User: How does the starting nanobody sit on its target, the bacterial large ribosomal subunit protein uL22?

Target: MQATAILKYIHLSPQKGRLVADQIRGLPVAQALEVLQFSGKKAAGPLRKAVESAIANAEHNEGADVDELRIASVCVDHGPTTKRWRARAKGRVARIKKRTSHITVTVSDVEKASSKKAETGKDKQENK

Starting nanobody: EVQLVESGGGLVQAGGSLRLSCVASGIIDDSHTMAWYRQPPGNERDWVATIFRKFTLYADSVKGRFTVSRDNAKNTLYLQMNSLEPEDTATYYCWDMDRNIWGQGTLVTVSS

The predicted pose of the binder on its target:
Amino acid sequence: MQATAILKYIHLSPQKGRLVADQIRGLPVAQALEVLQFSGKKAAGPLRKAVESAIANAEHNEGADVDELRIASVCVDHGPTTKRWRARAKGRVARIKKRTSHITVTVSDVEKASSKKAETGKDKQENK
Amino acid sequence: EVQLVESGGGLVQAGGSLRLSCVASGIIDDSHTMAWYRQPPGNERDWVATIFRKFTLYADSVKGRFTVSRDNAKNTLYLQMNSLEPEDTATYYCWDMDRNIWGQGTLVTVSS
Repeated sequence: MQATAILKYIHLSPQKGRLVADQIRGLPVAQALEVLQFSGKKAAGPLRKAVESAIANAEHNEGADVDELRIASVCVDHGPTTKRWRARAKGRVARIKKRTSHITVTVSDVEKASSKKAETGKDKQENK
Repeated sequence: EVQLVESGGGLVQAGGSLRLSCVASGIIDDSHTMAWYRQPPGNERDWVATIFRKFTLYADSVKGRFTVSRDNAKNTLYLQMNSLEPEDTATYYCWDMDRNIWGQGTLVTVSS
């Protein structure tokens, strides 16, 4: 089974988000949360919330065992860039771009080796 | 401004138990992710446990011995520590991860 959570419009550059996302990809969710908690990076907070939401979705929707969940995928995509005007000096205004990201986290319990070690010769035969 | 105050630390023999409390001056309900960290003498802070919504997660070194819980009505986070070992000696900190606020810590000393 797998479950997904999406956090949109996060004030975080996608590049910084991907650096942290790479650290947790493939980990058991408990270990992923530990990594994020130790990180200290700005991206760790939003990624933590996304992982937490994915865990909750997996349990709520599928009754999944949290101890069996792993980070199946983590994507940090570009969101809209917000343009803002900011005072730099009295009587002058400078344009500022604020980048945003969309964070998508998928958790799954299917990463257990048992499903990948399924018996060869399962029924794939055509009927003739 | 929310503040966190830990208590319940002290000296305990190996194999003993302690329960730490972390009282918040503001609301810490199920929407808040709370954690316990510990700092052994002369070392960096280590993660101990996290609670968010109804889920609890533990470091491998404490799994099965420690239990984190919260009482939303009292705005209090708990850490029940059983089967304490000398390696558990540390200052224990409560962390509200959503507000990025730490408590001042409570010292736990486990003697052999």

Advisor: It lies against a helical face. The binder's CDR2 residues Phe52, Phe55 and Leu57 cover a largely nonpolar patch including target Ala30, Leu33, Ile55 and Val66, while framework Tyr37 and Trp47 meet target Phe38. Binder Thr33 and Asp98 make polar contacts around target Arg48. Numbering is sequential along each chain, not by an antibody scheme. All structures and binding changes here are computed predictions, not observations.

User: Is the nanobody a worse binder after Lys54→Arg and Asp98→Asn?

Advisor: Yes, it's predicted to bind worse. Binder Lys54 forms a salt bridge with target Glu59, and binder Asp98 with target Arg48 and Lys49. Arginine keeps its position's charge, while asparagine removes one. The mutant has no reliable pose, and the two effects can't be separated.

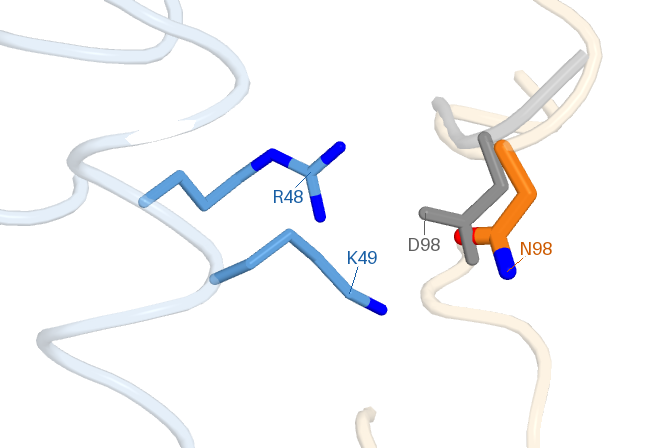
Asp98→Asn beside target Arg48 and Lys49, with the mutant laid onto the earlier pose, the old side chain gray, the new orange and target residues blue. Each close-up shows one of several predicted models, with close polar atoms joined by dashes; the text goes by what most predictions agree on, which may be fewer bonds.

User: Assume Phe52→His and Asp98→Glu are introduced instead. Does binding drop?

Advisor: Yes, it's predicted to drop. Binder Phe52 rests against target Leu33, Glu52 and Ile55, and histidine is more polar. Glutamate keeps Asp98's charge but reaches farther. Either could be responsible, and the mutant's placement is uncertain.

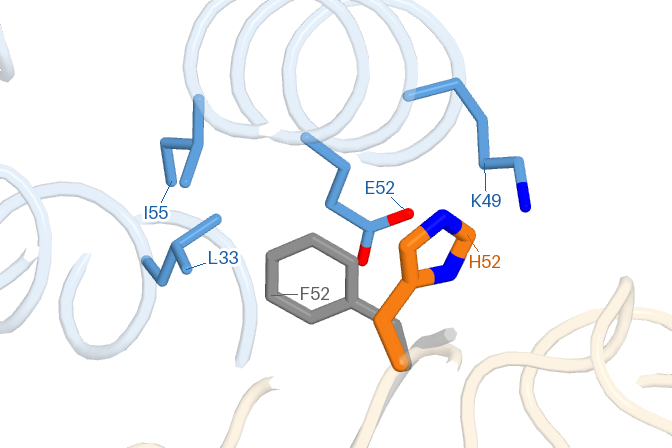
Phe52→His near target Leu33, Lys49, Glu52 and Ile55, with the mutant laid onto the earlier pose.

User: Does it bind better with Asp98→Thr alone?

Advisor: No, worse, by prediction. No dependable pose emerges, but threonine is neutral, so losing the salt bridges to target Arg48 and Lys49 is a likely cause.

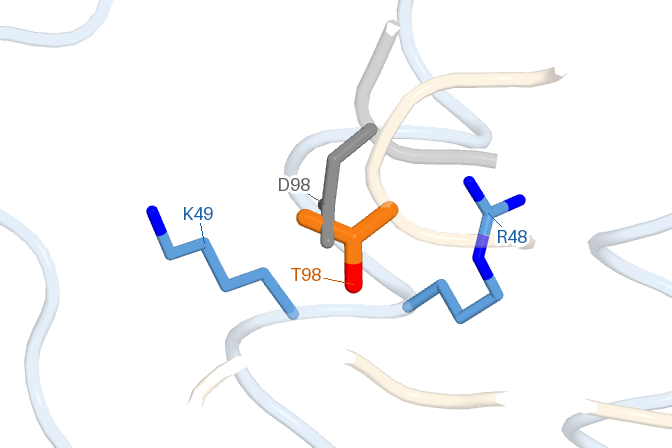
Asp98→Thr beside target Arg48 and Lys49.

User: Is Ser31→Tyr better, worse or the same?

Advisor: Worse, in the model. Binder Ser31, in CDR1, only grazes target Lys49. Tyrosine is much bulkier, but with no trustworthy pose, the contacts don't explain the drop.

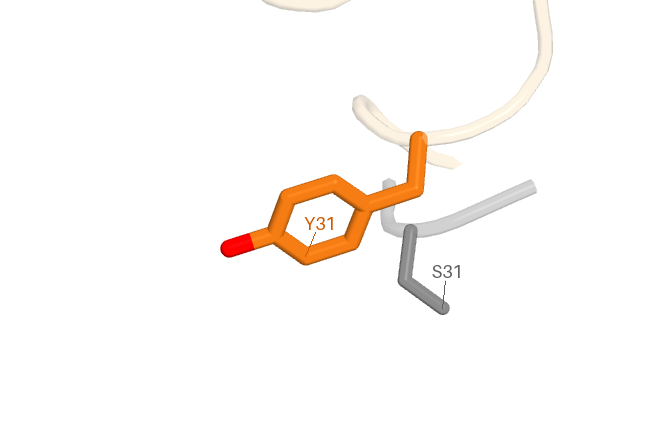
Ser31→Tyr, with no target residue close enough to draw.

User: Would Phe52→Tyr with Asp98→Ala disrupt binding?

Advisor: Yes, predicted binding weakens. Tyrosine brings a hydroxyl toward target Leu33 and Ile55, and alanine cannot form salt bridges. The pose is unresolved and neither mutation is isolated, so the starting sequence remains the best design so far.

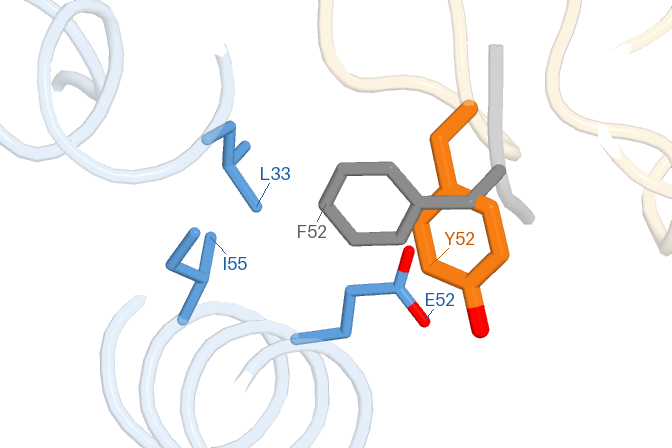
Phe52→Tyr near target Leu33, Glu52 and Ile55.

User: Is it a worse binder after Asn100→Arg?

Advisor: No, it's predicted to bind better. Binder Asn100, in CDR3, has no steady contact, whereas arginine hydrogen-bonds to the backbone of target Gln37, probably thanks to its longer reach. Binder Trp95 also gains a hydrogen bond to that glutamine. Arg100 is carried forward.

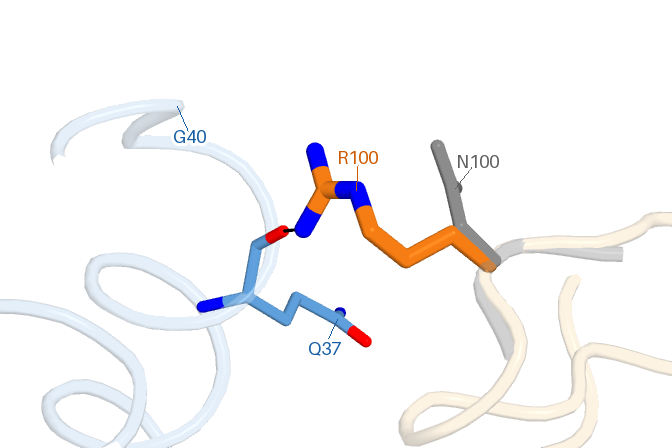
Asn100→Arg near target Gln37 and Gly40, with the old binder laid onto the new pose.

User: Assume Asp98→Tyr is added to that. Does binding drop?

Advisor: Yes, it's predicted to drop sharply. A large neutral ring replaces the carboxylate paired with target Arg48 and Lys49. The mutant can't be placed reliably, but lost charge would explain both this and the threonine result.

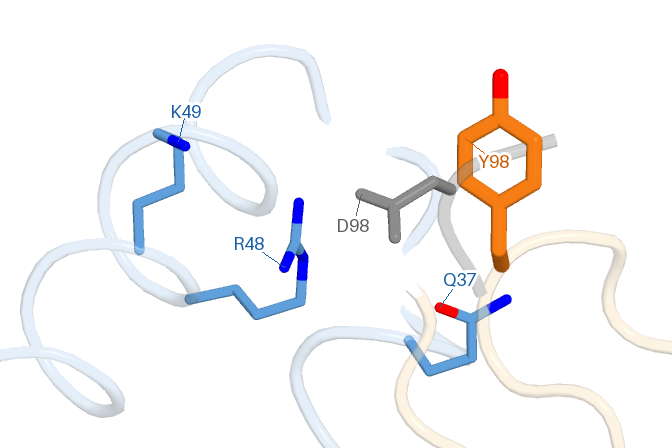
Asp98→Tyr near target Gln37, Arg48 and Lys49.

User: Does it bind better with Thr33→Ile?

Advisor: No, the prediction is far worse. Binder Thr33, in CDR1, hydrogen-bonds to target Arg48 and Glu52. Isoleucine is similarly branched but has no hydroxyl, so it probably suits these charged neighbors poorly, though its pose is uncertain.

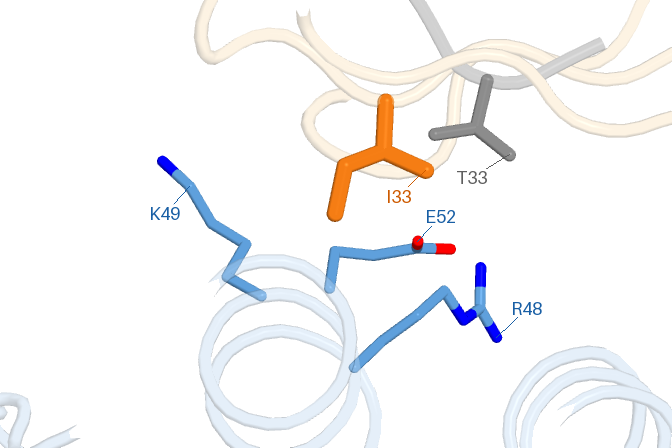
Thr33→Ile beside target Arg48, Lys49 and Glu52.

User: How does Phe55→Leu with Asp98→Asn compare with the best design so far?

Advisor: It's predicted to be far worse. Leucine shrinks the side chain lying against target Ala56, Glu59 and Val66, and no credible pose results. Since asparagine also removes the charge at binder position 98, this says little about leucine itself.

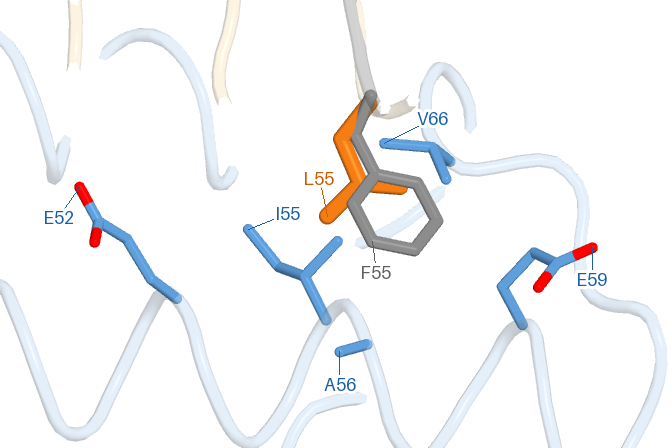
Phe55→Leu near target Glu52, Ile55, Ala56, Glu59 and Val66, with the mutant laid onto the earlier pose.

User: Would Phe55→Val with Trp95→Asn disrupt binding?

Advisor: No, predicted binding improves greatly. Binder Val55 keeps contact with target Ala56 and Val66, and trades Glu59 for Ile55. In CDR3, Asn95 retains tryptophan's hydrogen bond to target Gln37 but gives up touching target Phe38. Binder Met97 gains a backbone hydrogen bond to target Arg48, while binder Tyr37 leaves target Gln37. Smaller side chains may let the surfaces settle together, but neither mutation can take the credit alone. Both are carried forward.

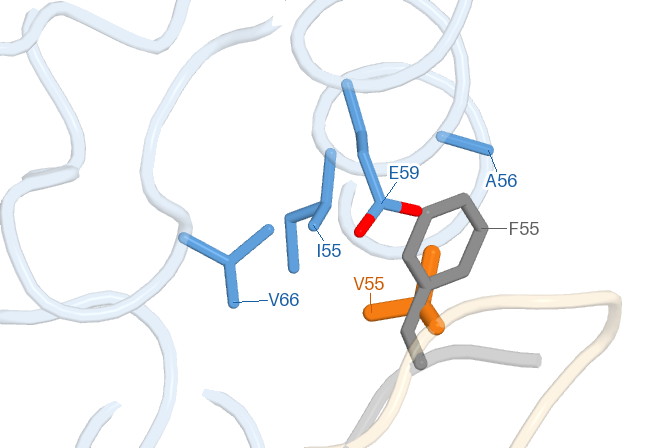
Phe55→Val near target Ile55, Ala56, Glu59 and Val66.

User: Is it a worse binder after Arg53→Leu?

Advisor: No, it's predicted to bind about the same. Leucine keeps the contact with target Ala56 and loses the hydrogen bond to target Ser53, while binder Lys54 now touches target His60. These changes may offset each other. Arg53 stays.

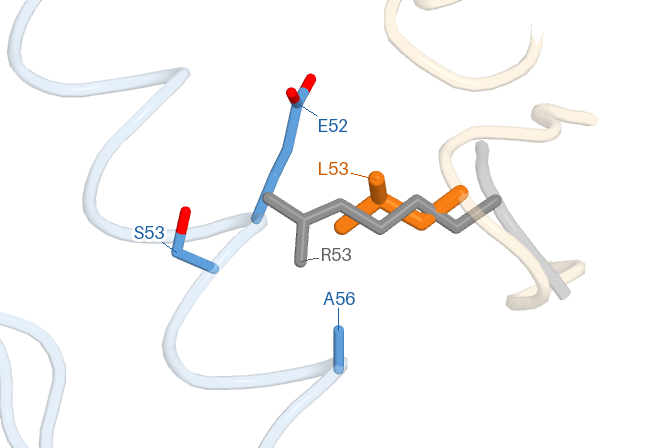
Arg53→Leu near target Glu52, Ser53 and Ala56.

User: Assume Leu57→Tyr is introduced. Does binding drop?

Advisor: Yes, a large drop is predicted. Binder Leu57 touches target Val66, and tyrosine adds target Ala30 and Leu33, while binder Val55 picks up target Glu59. However, binder Trp47 loses target Ala30, and binder Trp102 loses target Phe38. The larger ring may displace the framework.

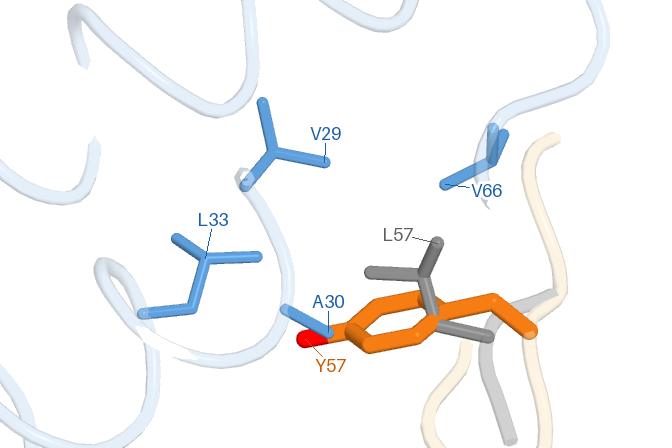
Leu57→Tyr near target Val29, Ala30, Leu33 and Val66.

User: Does it bind better with Met97→Trp?

Advisor: Yes, it's predicted to bind better. Both side chains lie against target Gln37 and Arg48, but tryptophan also reaches target Leu33, and the backbone hydrogen bond switches from Arg48 to Gln37. Binder Arg100 regains its bond to target Gln37's backbone, while binder Asn95 loses its bond to that residue. The broad ring plausibly fills this spot better. Trp97 is carried forward.

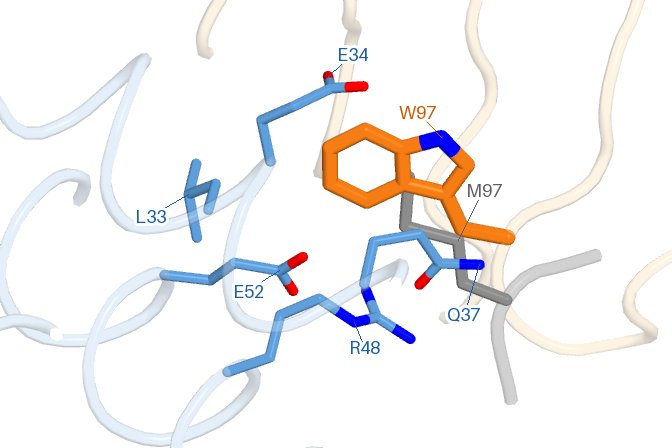
Met97→Trp near target Leu33, Glu34, Gln37, Arg48 and Glu52.

User: Is Val55→Ile better, worse or the same as the best design so far?

Advisor: Worse, by prediction. Here binder Val55 touches target Ile55 and Ala56, and isoleucine extends to target Glu59 and Val66 too. The added contacts don't explain the loss, though the site may prefer a compact side chain.

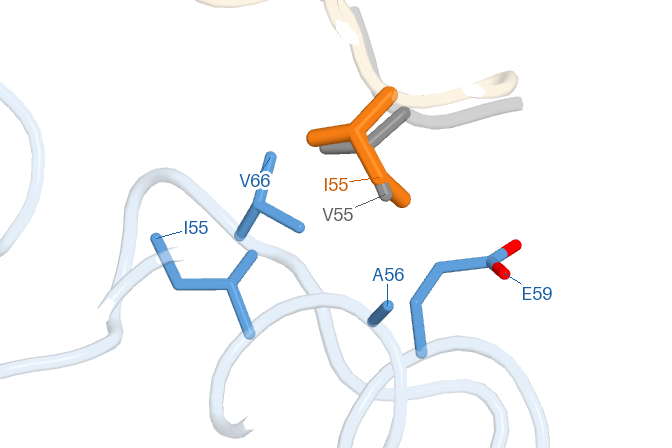
Binder Val55→Ile near target Ile55, Ala56, Glu59 and Val66.

User: Would Asp98→Ser disrupt binding?

Advisor: Yes, severely, in the model. The salt bridges to target Arg48 and Lys49 vanish, and serine holds no steady contact. Binder Thr33 also loses its hydrogen bond to target Arg48, and binder Leu57 and Trp97 slip off target Ala30 and Leu33, respectively. Small, medium and large neutral replacements all fare worse, which points to the charge.

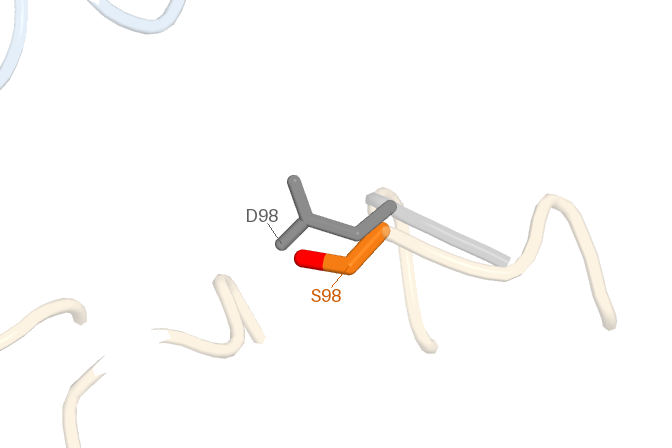
Asp98→Ser, with the old binder laid onto the new pose and no target residue close enough to draw.

User: Is it a worse binder after Arg100→Thr?

Advisor: Yes, it's predicted to bind far worse. Threonine loses arginine's hydrogen bond to the backbone of target Gln37. Binder Trp97 loses its hold on target Leu33 and its bond to target Gln37, and binder Lys63 leaves target Asp67. Like the original asparagine, threonine seems too short to reach.

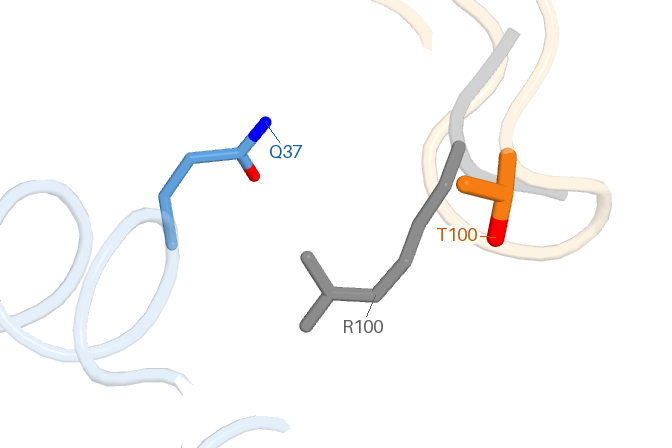
Arg100→Thr near target Gln37.

User: Assume His32→Tyr and Arg53→Leu are introduced together. Does binding drop?

Advisor: No, it's predicted to stay about level. Neither side chain at binder position 32 steadily touches the target. Binder Leu53 gives up target Ser53, but contacts target Ala56 and makes a backbone hydrogen bond to target His60. Elsewhere, gains by binder Tyr37 and Asn95 may balance losses by binder Thr33, Leu57 and Trp97. Neither mutation is kept.

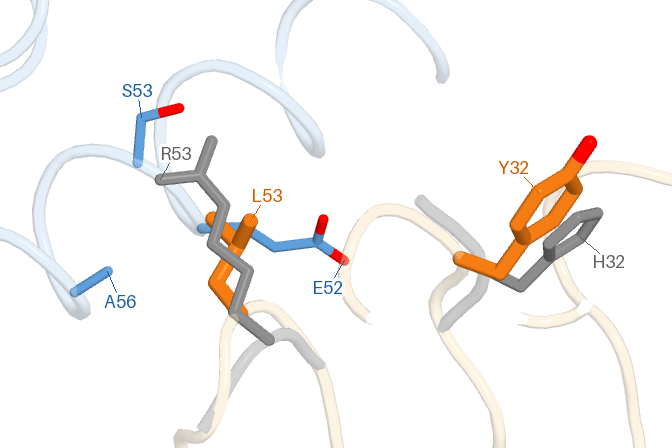
Arg53→Leu and His32→Tyr, with target Glu52, Ser53 and Ala56.

User: Does it bind better with Phe52→Ile and Lys54→Glu?

Advisor: No, the prediction is far worse. Binder Ile52 keeps target Glu52 and Ile55 but loses Leu33, as does binder Trp97. Binder Lys54 only brushes target Glu59, and glutamate makes no steady contact. Reduced nonpolar coverage or repulsion between the acids could contribute, but the mutations aren't separated.

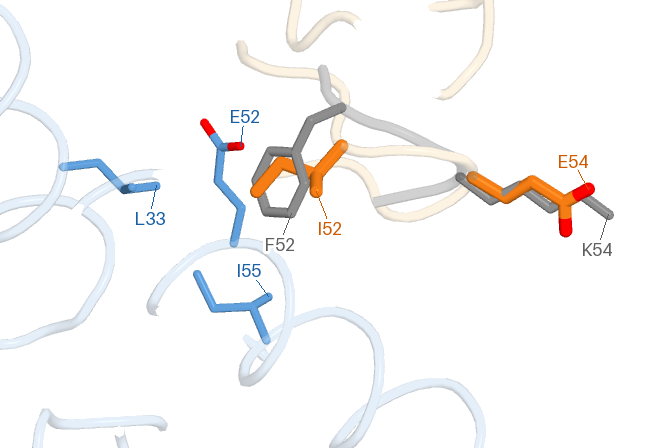
Phe52→Ile and Lys54→Glu, with target Leu33, Glu52 and Ile55.

User: Which design is best overall?

Advisor: The one carrying Phe55→Val, Trp95→Asn, Met97→Trp and Asn100→Arg. It's predicted to bind far better than the start, with a confidently modelled interface.

Final nanobody: EVQLVESGGGLVQAGGSLRLSCVASGIIDDSHTMAWYRQPPGNERDWVATIFRKVTLYADSVKGRFTVSRDNAKNTLYLQMNSLEPEDTATYYCNDWDRRIWGQGTLVTVSS

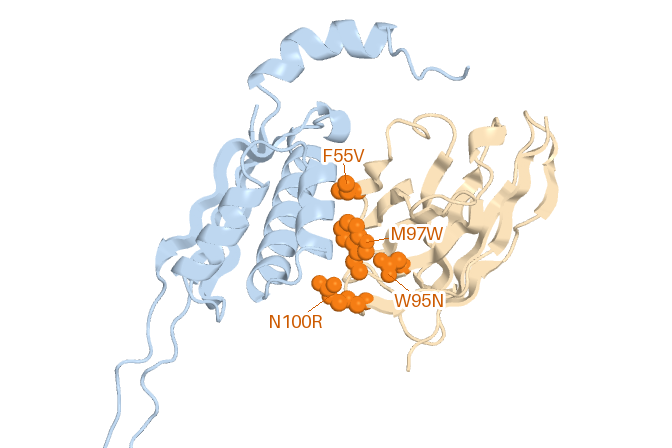
The final complex, with the target pale blue, the binder pale orange and side chains that differ from the start as orange spheres.

User: What does this target want from a binder?

Advisor: The predictions favor aspartate at binder position 98, facing target Arg48 and Lys49, and a hydroxyl at binder Thr33 for target Arg48 and Glu52. Around target Gln37, they favor a broad ring at binder position 97 and a long hydrogen-bond donor at 100.

Along target Ala30, Leu33, Ile55, Ala56 and Val66, they favor nonpolar side chains of the proper size: binder Phe52, Val55 and Leu57. The support for Phe52, like that for Asn95, comes only from paired mutations. Binder Tyr37, Trp47 and Trp102 cover target Glu34 and Phe38, and binder Lys63 pairs with target Asp67, though none is varied. Binder positions 32 and 53 appear tolerant.

The predictions argue against neutralizing binder Asp98, making Thr33 nonpolar, shortening Arg100, or enlarging Ser31, Val55 or Leu57. At the last two positions, touching more of the target comes with weaker predicted binding.